The target was a bacterial HEPN domain-containing protein: MNSEPNINSVLRKAKYKLKTAHIDFENGQYDDAVSRAYYAVYHAMTAALLFKGQVYSSHARTIGAFNRDLIKSGVFPKNFTRMIHDLFDDRQLGDYDVDMSFEREIAEKNIKNAEMILSAVEKYLFG

The starting design was a 65-residue minibinder: SEELRRLRREYRAEFSEILDEYFAALDADDEERIEDLEVRLDEVMAILDVLAALIAAADAEEASQ

Predicted structure:
Amino acid sequence: MNSEPNINSVLRKAKYKLKTAHIDFENGQYDDAVSRAYYAVYHAMTAALLFKGQVYSSHARTIGAFNRDLIKSGVFPKNFTRMIHDLFDDRQLGDYDVDMSFEREIAEKNIKNAEMILSAVEKYLFG
Amino acid sequence: SEELRRLRREYRAEFSEILDEYFAALDADDEERIEDLEVRLDEVMAILDVLAALIAAADAEEASQ
Repeated sequence: MNSEPNINSVLRKAKYKLKTAHIDFENGQYDDAVSRAYYAVYHAMTAALLFKGQVYSSHARTIGAFNRDLIKSGVFPKNFTRMIHDLFDDRQLGDYDVDMSFEREIAEKNIKNAEMILSAVEKYLFG
Repeated sequence: SEELRRLRREYRAEFSEILDEYFAALDADDEERIEDLEVRLDEVMAILDVLAALIAAADAEEASQ
């Protein structure tokens, strides 16, 4: 059974994405920082669901399962639902080369929320 | 091109609307609507990915002229 090594690998991806989001933020690359902050959260959700023996093929199904089984169940705070919604919505804006760019404050908020979610998932998995 | 960018704006608006409906369905535990909206979100995201690639290719072609 290789479940724990797979969870560790996915969580390392989440941490790397968050680290890269901070680097992008420090370099003024706010659109990239927003995108990487979301992917850090996506990988964190994937790791938490793997711990429950669940794997999904799409972003929406991953978010839905995480919300139902880990937020609405009471494992994580209810306000994570809004954070995930905003991270996902903002990632879509940041991945398309449109005429708008995210301001520093939005990127900072999204990184802070991603840190909060990743930290909570890490504690759930290994605490 | 202007038409590709117009389509991107339209599908981005549709993504945002579907996303709000999806999270409302999650909150309501509306399983049938959740499943329908998951499919629609996946479809709109795939369309937006294709549009992004087409816009990038069109921009690269214009720059090479």

The site was a mostly helical surface of the target, spanning Ser58 to Asp99. The binder's first helix lay against the target's Ile63, His85, Phe88 and Asp89, the following loop met Lys72, and the second helix ran past Ala60, Arg61 and Tyr96. Below, residues numbered 58 or higher are the target's, and lower numbers are the binder's. All structures and effects on binding came from computational prediction, not laboratory measurement. Each mutant was compared with the baseline, the best design up to that point.

The first mutant carried p.Asp27Ala, and its predicted target binding was diminished. Asp27 had made a backbone hydrogen bond to the target's Lys72, whereas alanine only grazed that residue. Removing a negative charge near the lysine may have been the cost.

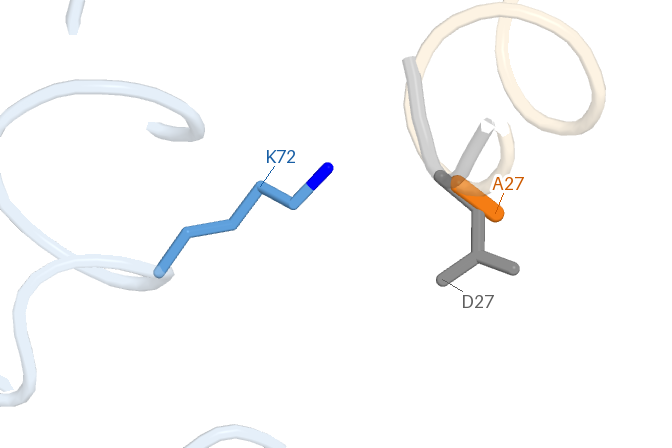
The p.Asp27Ala mutation beside Lys72, with the old side chain gray, the new one orange and target residues blue, as in all the close-ups. In every panel, a dashed line is a polar contact in that particular model; a bond that most other predictions lack is treated as absent in the text.

The combination of p.Asp20Ser, p.Leu26Tyr and p.Val39Asp was evaluated next, and the prediction was strongly unfavorable. No reliable binding arrangement emerged. Asp20 had hydrogen-bonded to the target's His85, Leu26 had rested on Gly64 and Asn67, and Val39 had skimmed Arg61. Tyrosine may have been too bulky at 26, but the effects could not be separated.

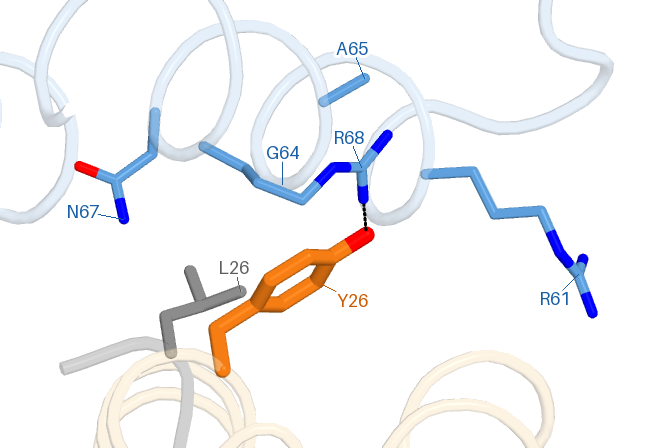
The p.Leu26Tyr mutation with target Arg61, Gly64, Asn67 and Arg68.

When the binder took on p.Asp20Asn, p.Asp29Arg and p.Glu38Asp, its predicted engagement was severely impaired. The complex could not be modelled with confidence. Asp29 and Glu38 had formed salt bridges with the target's Lys72 and Arg61, and Asp20 had bonded to His85. Arginine at 29 could have repelled the lysine, though it was not tested alone.

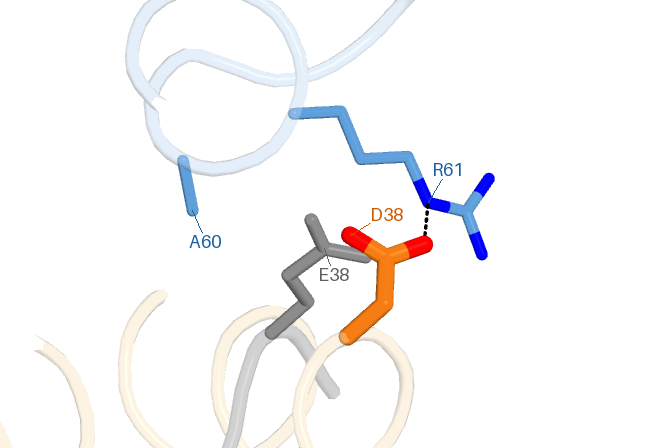
The p.Glu38Asp mutation with target Ala60 and Arg61.

On its own, p.Glu38Asp had an unfavorable computed effect on binding. Aspartate kept the contacts with Ala60 and Arg61, salt bridge included, and added a hydrogen bond to Ser58, while the binder's Ser16 gained one to Asp89. However, Leu41 lost its packing on the target's Ala60. The shorter side chain perhaps preserved the charge pair at the expense of a close fit.

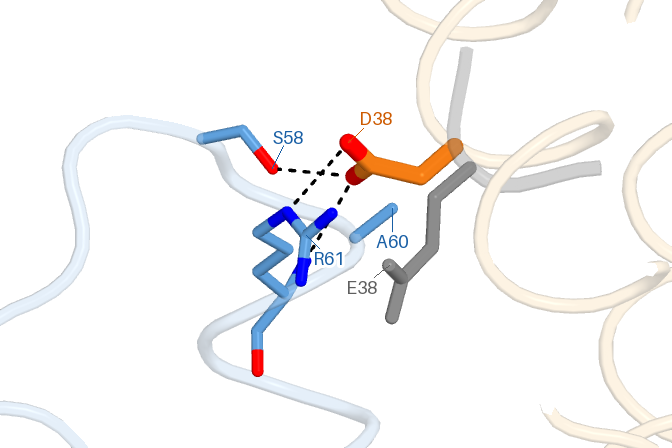
The p.Glu38Asp mutation with target Ser58, Ala60 and Arg61.

Against the baseline, p.Phe15Tyr was predicted to make a poorer binder. Phenylalanine in the first helix had packed against the target's Phe88 and Gln92. Tyrosine hydrogen-bonded to His85, traded Gln92 for Asp89, and shifted the whole binder. New contacts formed, but Leu19 left Phe88, Arg12 left Leu93, and Arg8 stopped packing on Tyr96. Satisfying the added hydroxyl seemed to disturb a better arrangement.

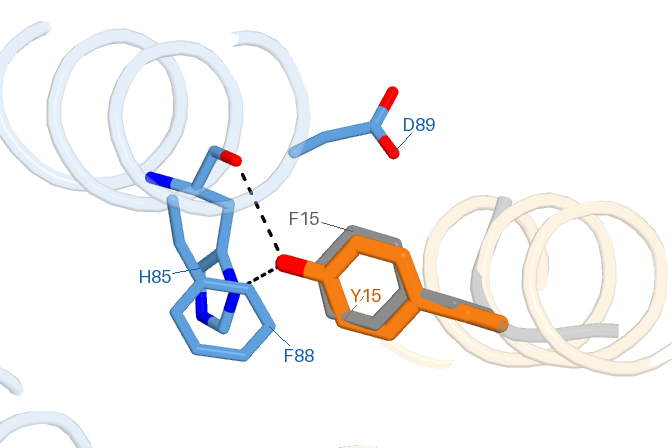
The p.Phe15Tyr mutation with target His85, Phe88 and Asp89, the old binder superimposed on the new pose.

The next mutant combined p.Arg8His, p.Asp20Ala and p.Ala52Thr, and modelled binding was diminished. Positions 8 and 52 still leaned on the target's Tyr96, but alanine at 20 could not hydrogen-bond to His85. That loss was a plausible cause, although the other mutations may have contributed.

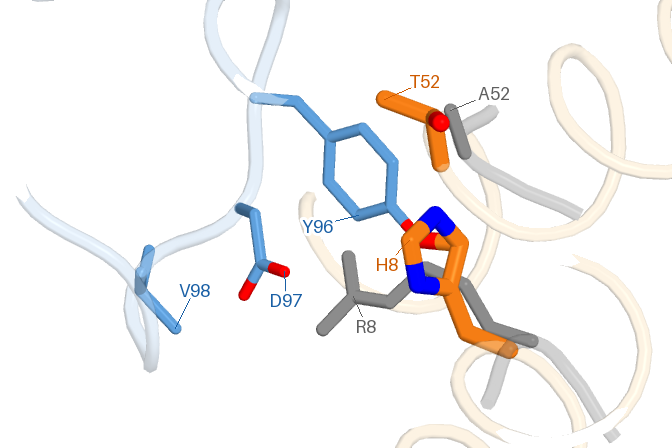
The p.Arg8His and p.Ala52Thr mutations with target Tyr96, Asp97 and Val98.

For p.Arg8Lys, p.Arg12Met and p.Leu19Gln together, the computed verdict was strongly unfavorable. The binder found no dependable position. These first-helix changes touched Arg8's packing on Tyr96, Arg12's salt bridge to Asp89, and Leu19's seat on His85, Phe88 and Asp89. A polar amide against those rings was one suspect.

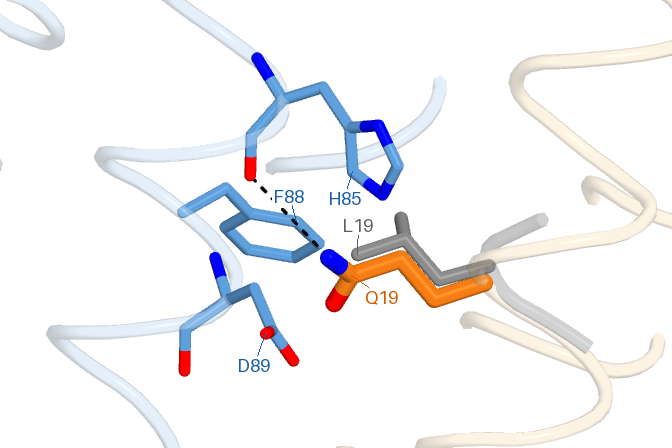
The p.Leu19Gln mutation with target His85, Phe88 and Asp89.

With p.Arg12Gln, engagement was expected to be preserved. Glutamine gave up the salt bridge and hydrogen bond to the target's Asp89 but still packed on Gln92 and Leu93. The binder's Ser16 picked up a hydrogen bond to Asp89, possibly compensating for the loss.

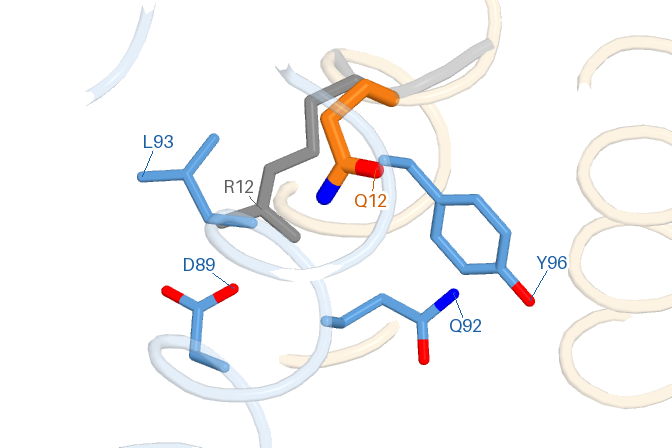
The p.Arg12Gln mutation with target Asp89, Gln92, Leu93 and Tyr96.

The predicted effect of p.Leu48Met was favorable, and this mutant became the baseline. Both side chains packed on the target's Tyr96 from the second helix, so the contacts did not explain the gain. Methionine's longer reach may have fitted the ring better.

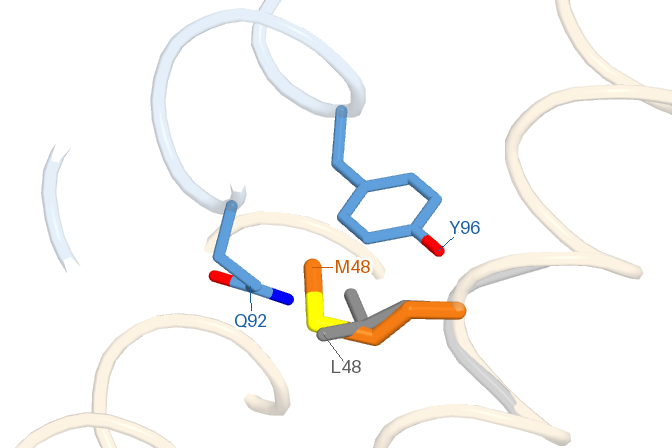
The p.Leu48Met mutation with target Gln92 and Tyr96.

Relative to that baseline, p.Arg12Gln, p.Phe23Ile and p.Asp49Gln were predicted to give a far poorer binder. No trustworthy complex resulted. Since glutamine at 12 had been tolerated earlier, suspicion fell on the other two: Phe23 had covered the target's Ile63, Thr81 and His85, and Asp49 had hydrogen-bonded to Tyr96.

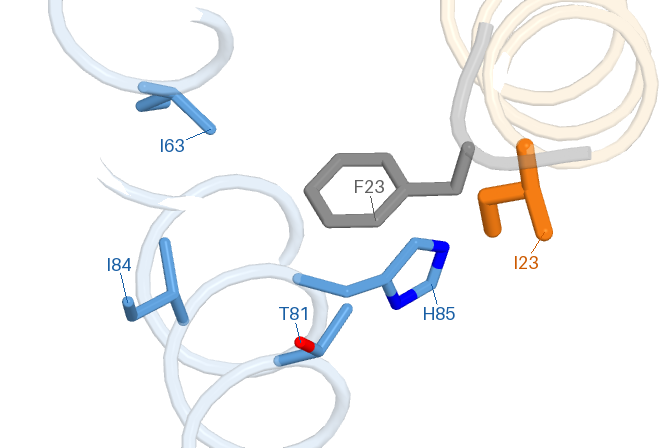
The p.Phe23Ile mutation with target Ile63, Thr81, Ile84 and His85, the mutant superimposed on the earlier design's pose.

Another mutant carried p.Phe23Tyr, p.Leu26Asn and p.Glu38Gly, and predicted binding was greatly diminished. Its placement was uncertain. Two nonpolar side chains facing the target's Ile63 and Gly64 had gained polar groups, while glycine removed the salt bridge partner of Arg61 and may have loosened the second helix.

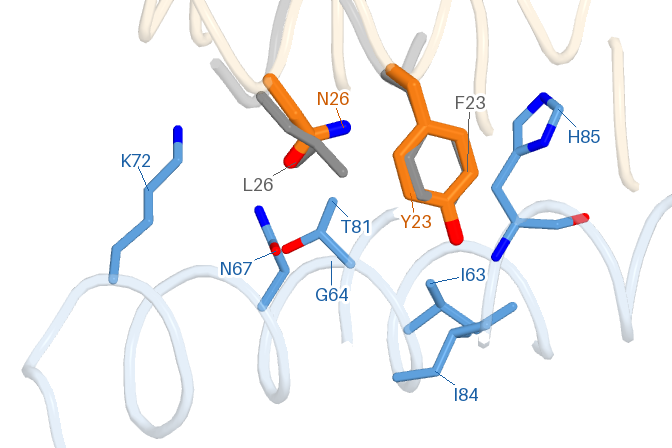
The p.Phe23Tyr and p.Leu26Asn mutations with target Ile63, Gly64, Asn67 and His85.

The p.Asp27Ala mutation was evaluated again, now alongside Met48, and the prediction was unfavorable. This time the backbone hydrogen bond to Lys72 survived, while the binder's Asp42 lost its bond to Ser58. The backbone bond therefore could not explain both results, leaving the missing charge as a likelier common cause.

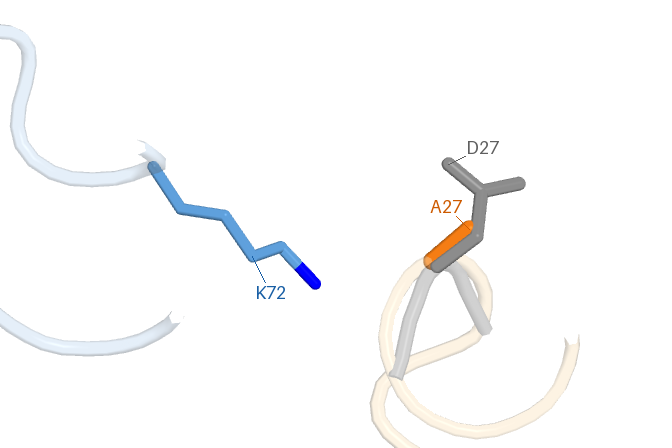
The p.Asp27Ala mutation with target Lys72.

Once the binder took on p.Phe23Leu, p.Met45Glu and p.Met48Phe, its modelled engagement was severely impaired. Leucine kept Ile63 and reached Asn67 but let go of Thr81 and His85. Glutamate hydrogen-bonded to the backbone of His59, abandoning methionine's packing on His59 and Phe88. Phe48 lay against Gln92 and Tyr96, and elsewhere Arg12 lost its bonds to Asp89. Reduced nonpolar coverage at 23 and 45 was a reasonable, unproven explanation.

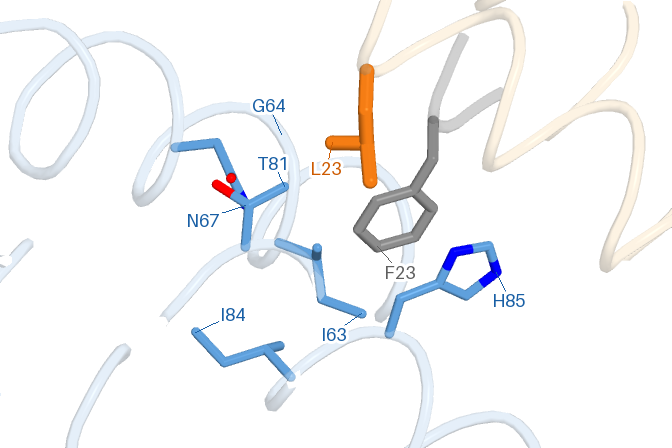
The p.Phe23Leu mutation with target Ile63, Asn67, Thr81 and His85.

Taken alone, p.Leu26Asn was strongly unfavorable for predicted binding. This single change left no convincing pose. Leucine had covered the target's Gly64 and Asn67, and because glycine has no side chain, that spot probably needed a nonpolar group nestled close to the target's helix.

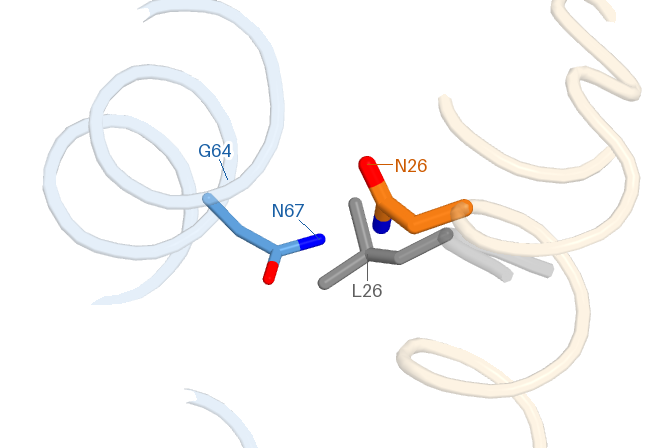
The p.Leu26Asn mutation with target Gly64 and Asn67.

Compared with the baseline, p.Val39Gln was predicted to leave the binder essentially unchanged, and it was not kept. Both residues only brushed the target's Arg61, as suited a peripheral position. A new salt bridge from the binder's Glu35 to Arg61 brought no evident benefit.

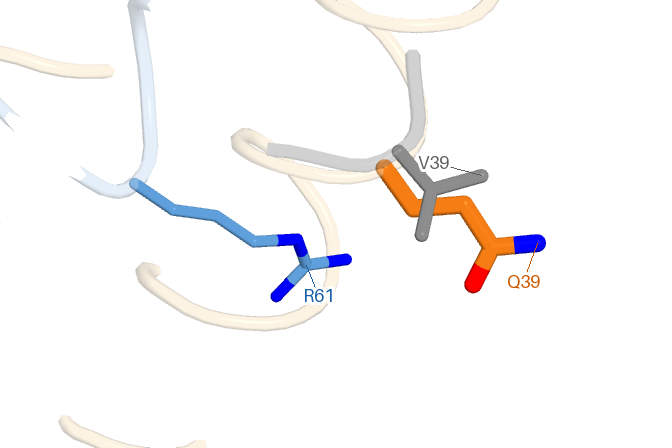
The p.Val39Gln mutation with target Arg61.

In mutant p.Leu19Glu, computed binding was greatly diminished. The binder could no longer be placed reliably. Leucine had packed on the target's His85, Phe88 and Asp89, so glutamate would have put a negative charge against a nonpolar ring and beside another acid. Like the earlier mutant containing Gln19, this suggested a need for hydrophobicity.

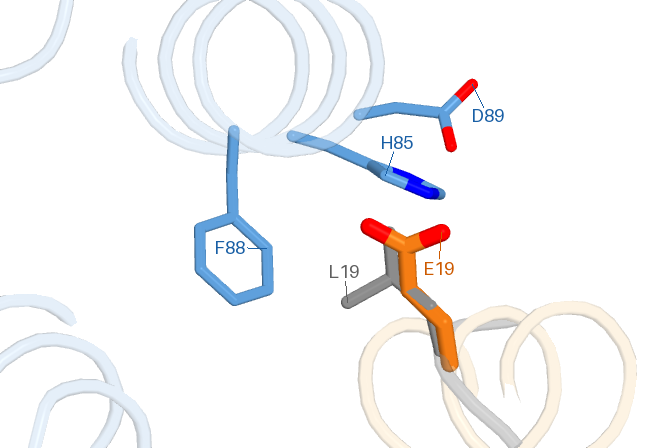
The p.Leu19Glu mutation with target His85, Phe88 and Asp89.

The trio of p.Leu26Glu, p.Val39Met and p.Asp42Ala drew a strongly unfavorable prediction. The complex was again unresolved. Alanine removed the group that had bonded to the target's Ser58, and position 39 had only skimmed Arg61. Glutamate over Gly64 fitted the pattern of trouble whenever Leu26 was replaced, though it was not isolated.

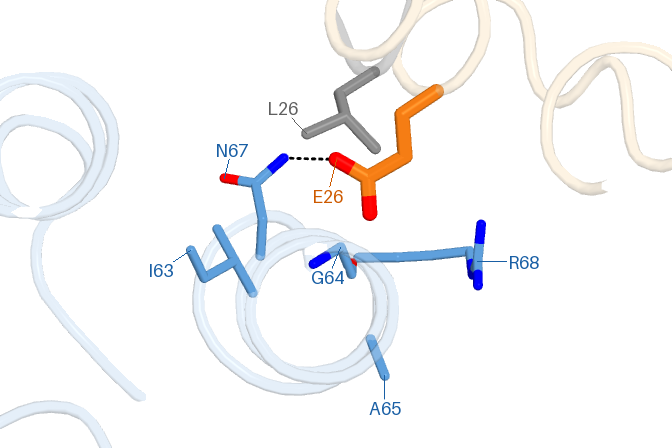
The p.Leu26Glu mutation with target Ile63, Gly64, Asn67 and Arg68.

With p.Asp29Glu, p.Glu38Gln and p.Ala52Phe, engagement was expected to be enhanced, and all three entered the baseline. Glu29 kept the salt bridge to Lys72 and added packing, while Asp27 gained a bridge to that lysine and Leu26 lost its backbone bond to it. Gln38 still packed on Ala60 and Arg61, with the binder's Glu35 taking over the salt bridge. Phe52 offered Tyr96 a much larger surface than alanine had. No single mutation could be credited.

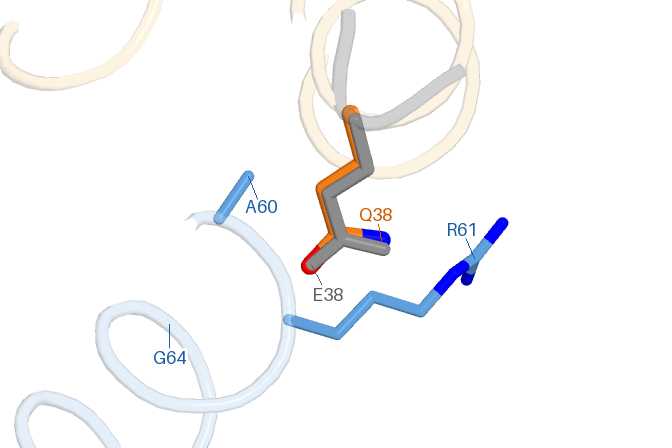
The p.Glu38Gln mutation with target Ala60, Arg61 and Gly64.

Together, p.Ile18Leu, p.Glu29Asp and p.Met48Phe had a favorable predicted effect and were carried forward. Position 18 made no consistent target contact before or after. Restoring Asp29 kept its salt bridge to Lys72, while Leu26 regained its backbone bond and Asp27 lost its bridge. Phe48, like methionine, packed on Gln92 and Tyr96. Its ring may have fitted better, but the contacts did not settle this, and it had also appeared in a much poorer mutant.

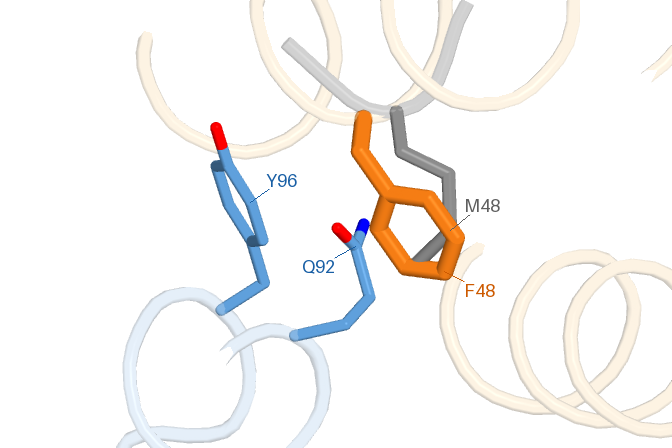
The p.Met48Phe mutation with target Gln92 and Tyr96.

That mutant was the best overall, predicted to bind far better than the start, with a confidently modelled interface. Its net changes were p.Ile18Leu, p.Glu38Gln, p.Leu48Phe and p.Ala52Phe.

Its sequence was: SEELRRLRREYRAEFSELLDEYFAALDADDEERIEDLQVRLDEVMAIFDVLFALIAAADAEEASQ

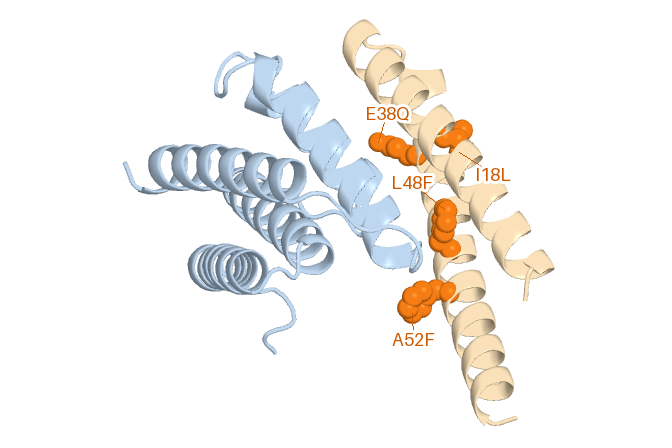
The final complex, with the target pale blue, the binder pale orange and side chains that differ from the start as orange spheres.

The predictions favored a nonpolar stripe along the binder's first helix: Phe15 and Leu19 on the target's Phe88, Phe23 across Ile63 and His85, and Leu26 over Gly64. Single mutations supported this at 15, 19 and 26, whereas the evidence for Phe23, and for Met45 on the second helix, came only from combinations. Near the target's Tyr96 they favored large hydrophobic side chains, with methionine beating leucine at 48 and the best design carrying phenylalanine at both 48 and 52.

Around that core, the favored designs kept acids at 27 and 29 near Lys72, hydrogen-bond partners at 20, 42 and 49, and glutamate or glutamine at 38 against Ala60 and Arg61. Positions 12 and 39 tolerated glutamine. The changes to avoid, by these predictions, were polar or charged residues at 19 and 26, a hydroxyl on Phe15, alanine at 27 and a shortened side chain at 38. Extra hydrogen bonds did not appear to repay lost packing.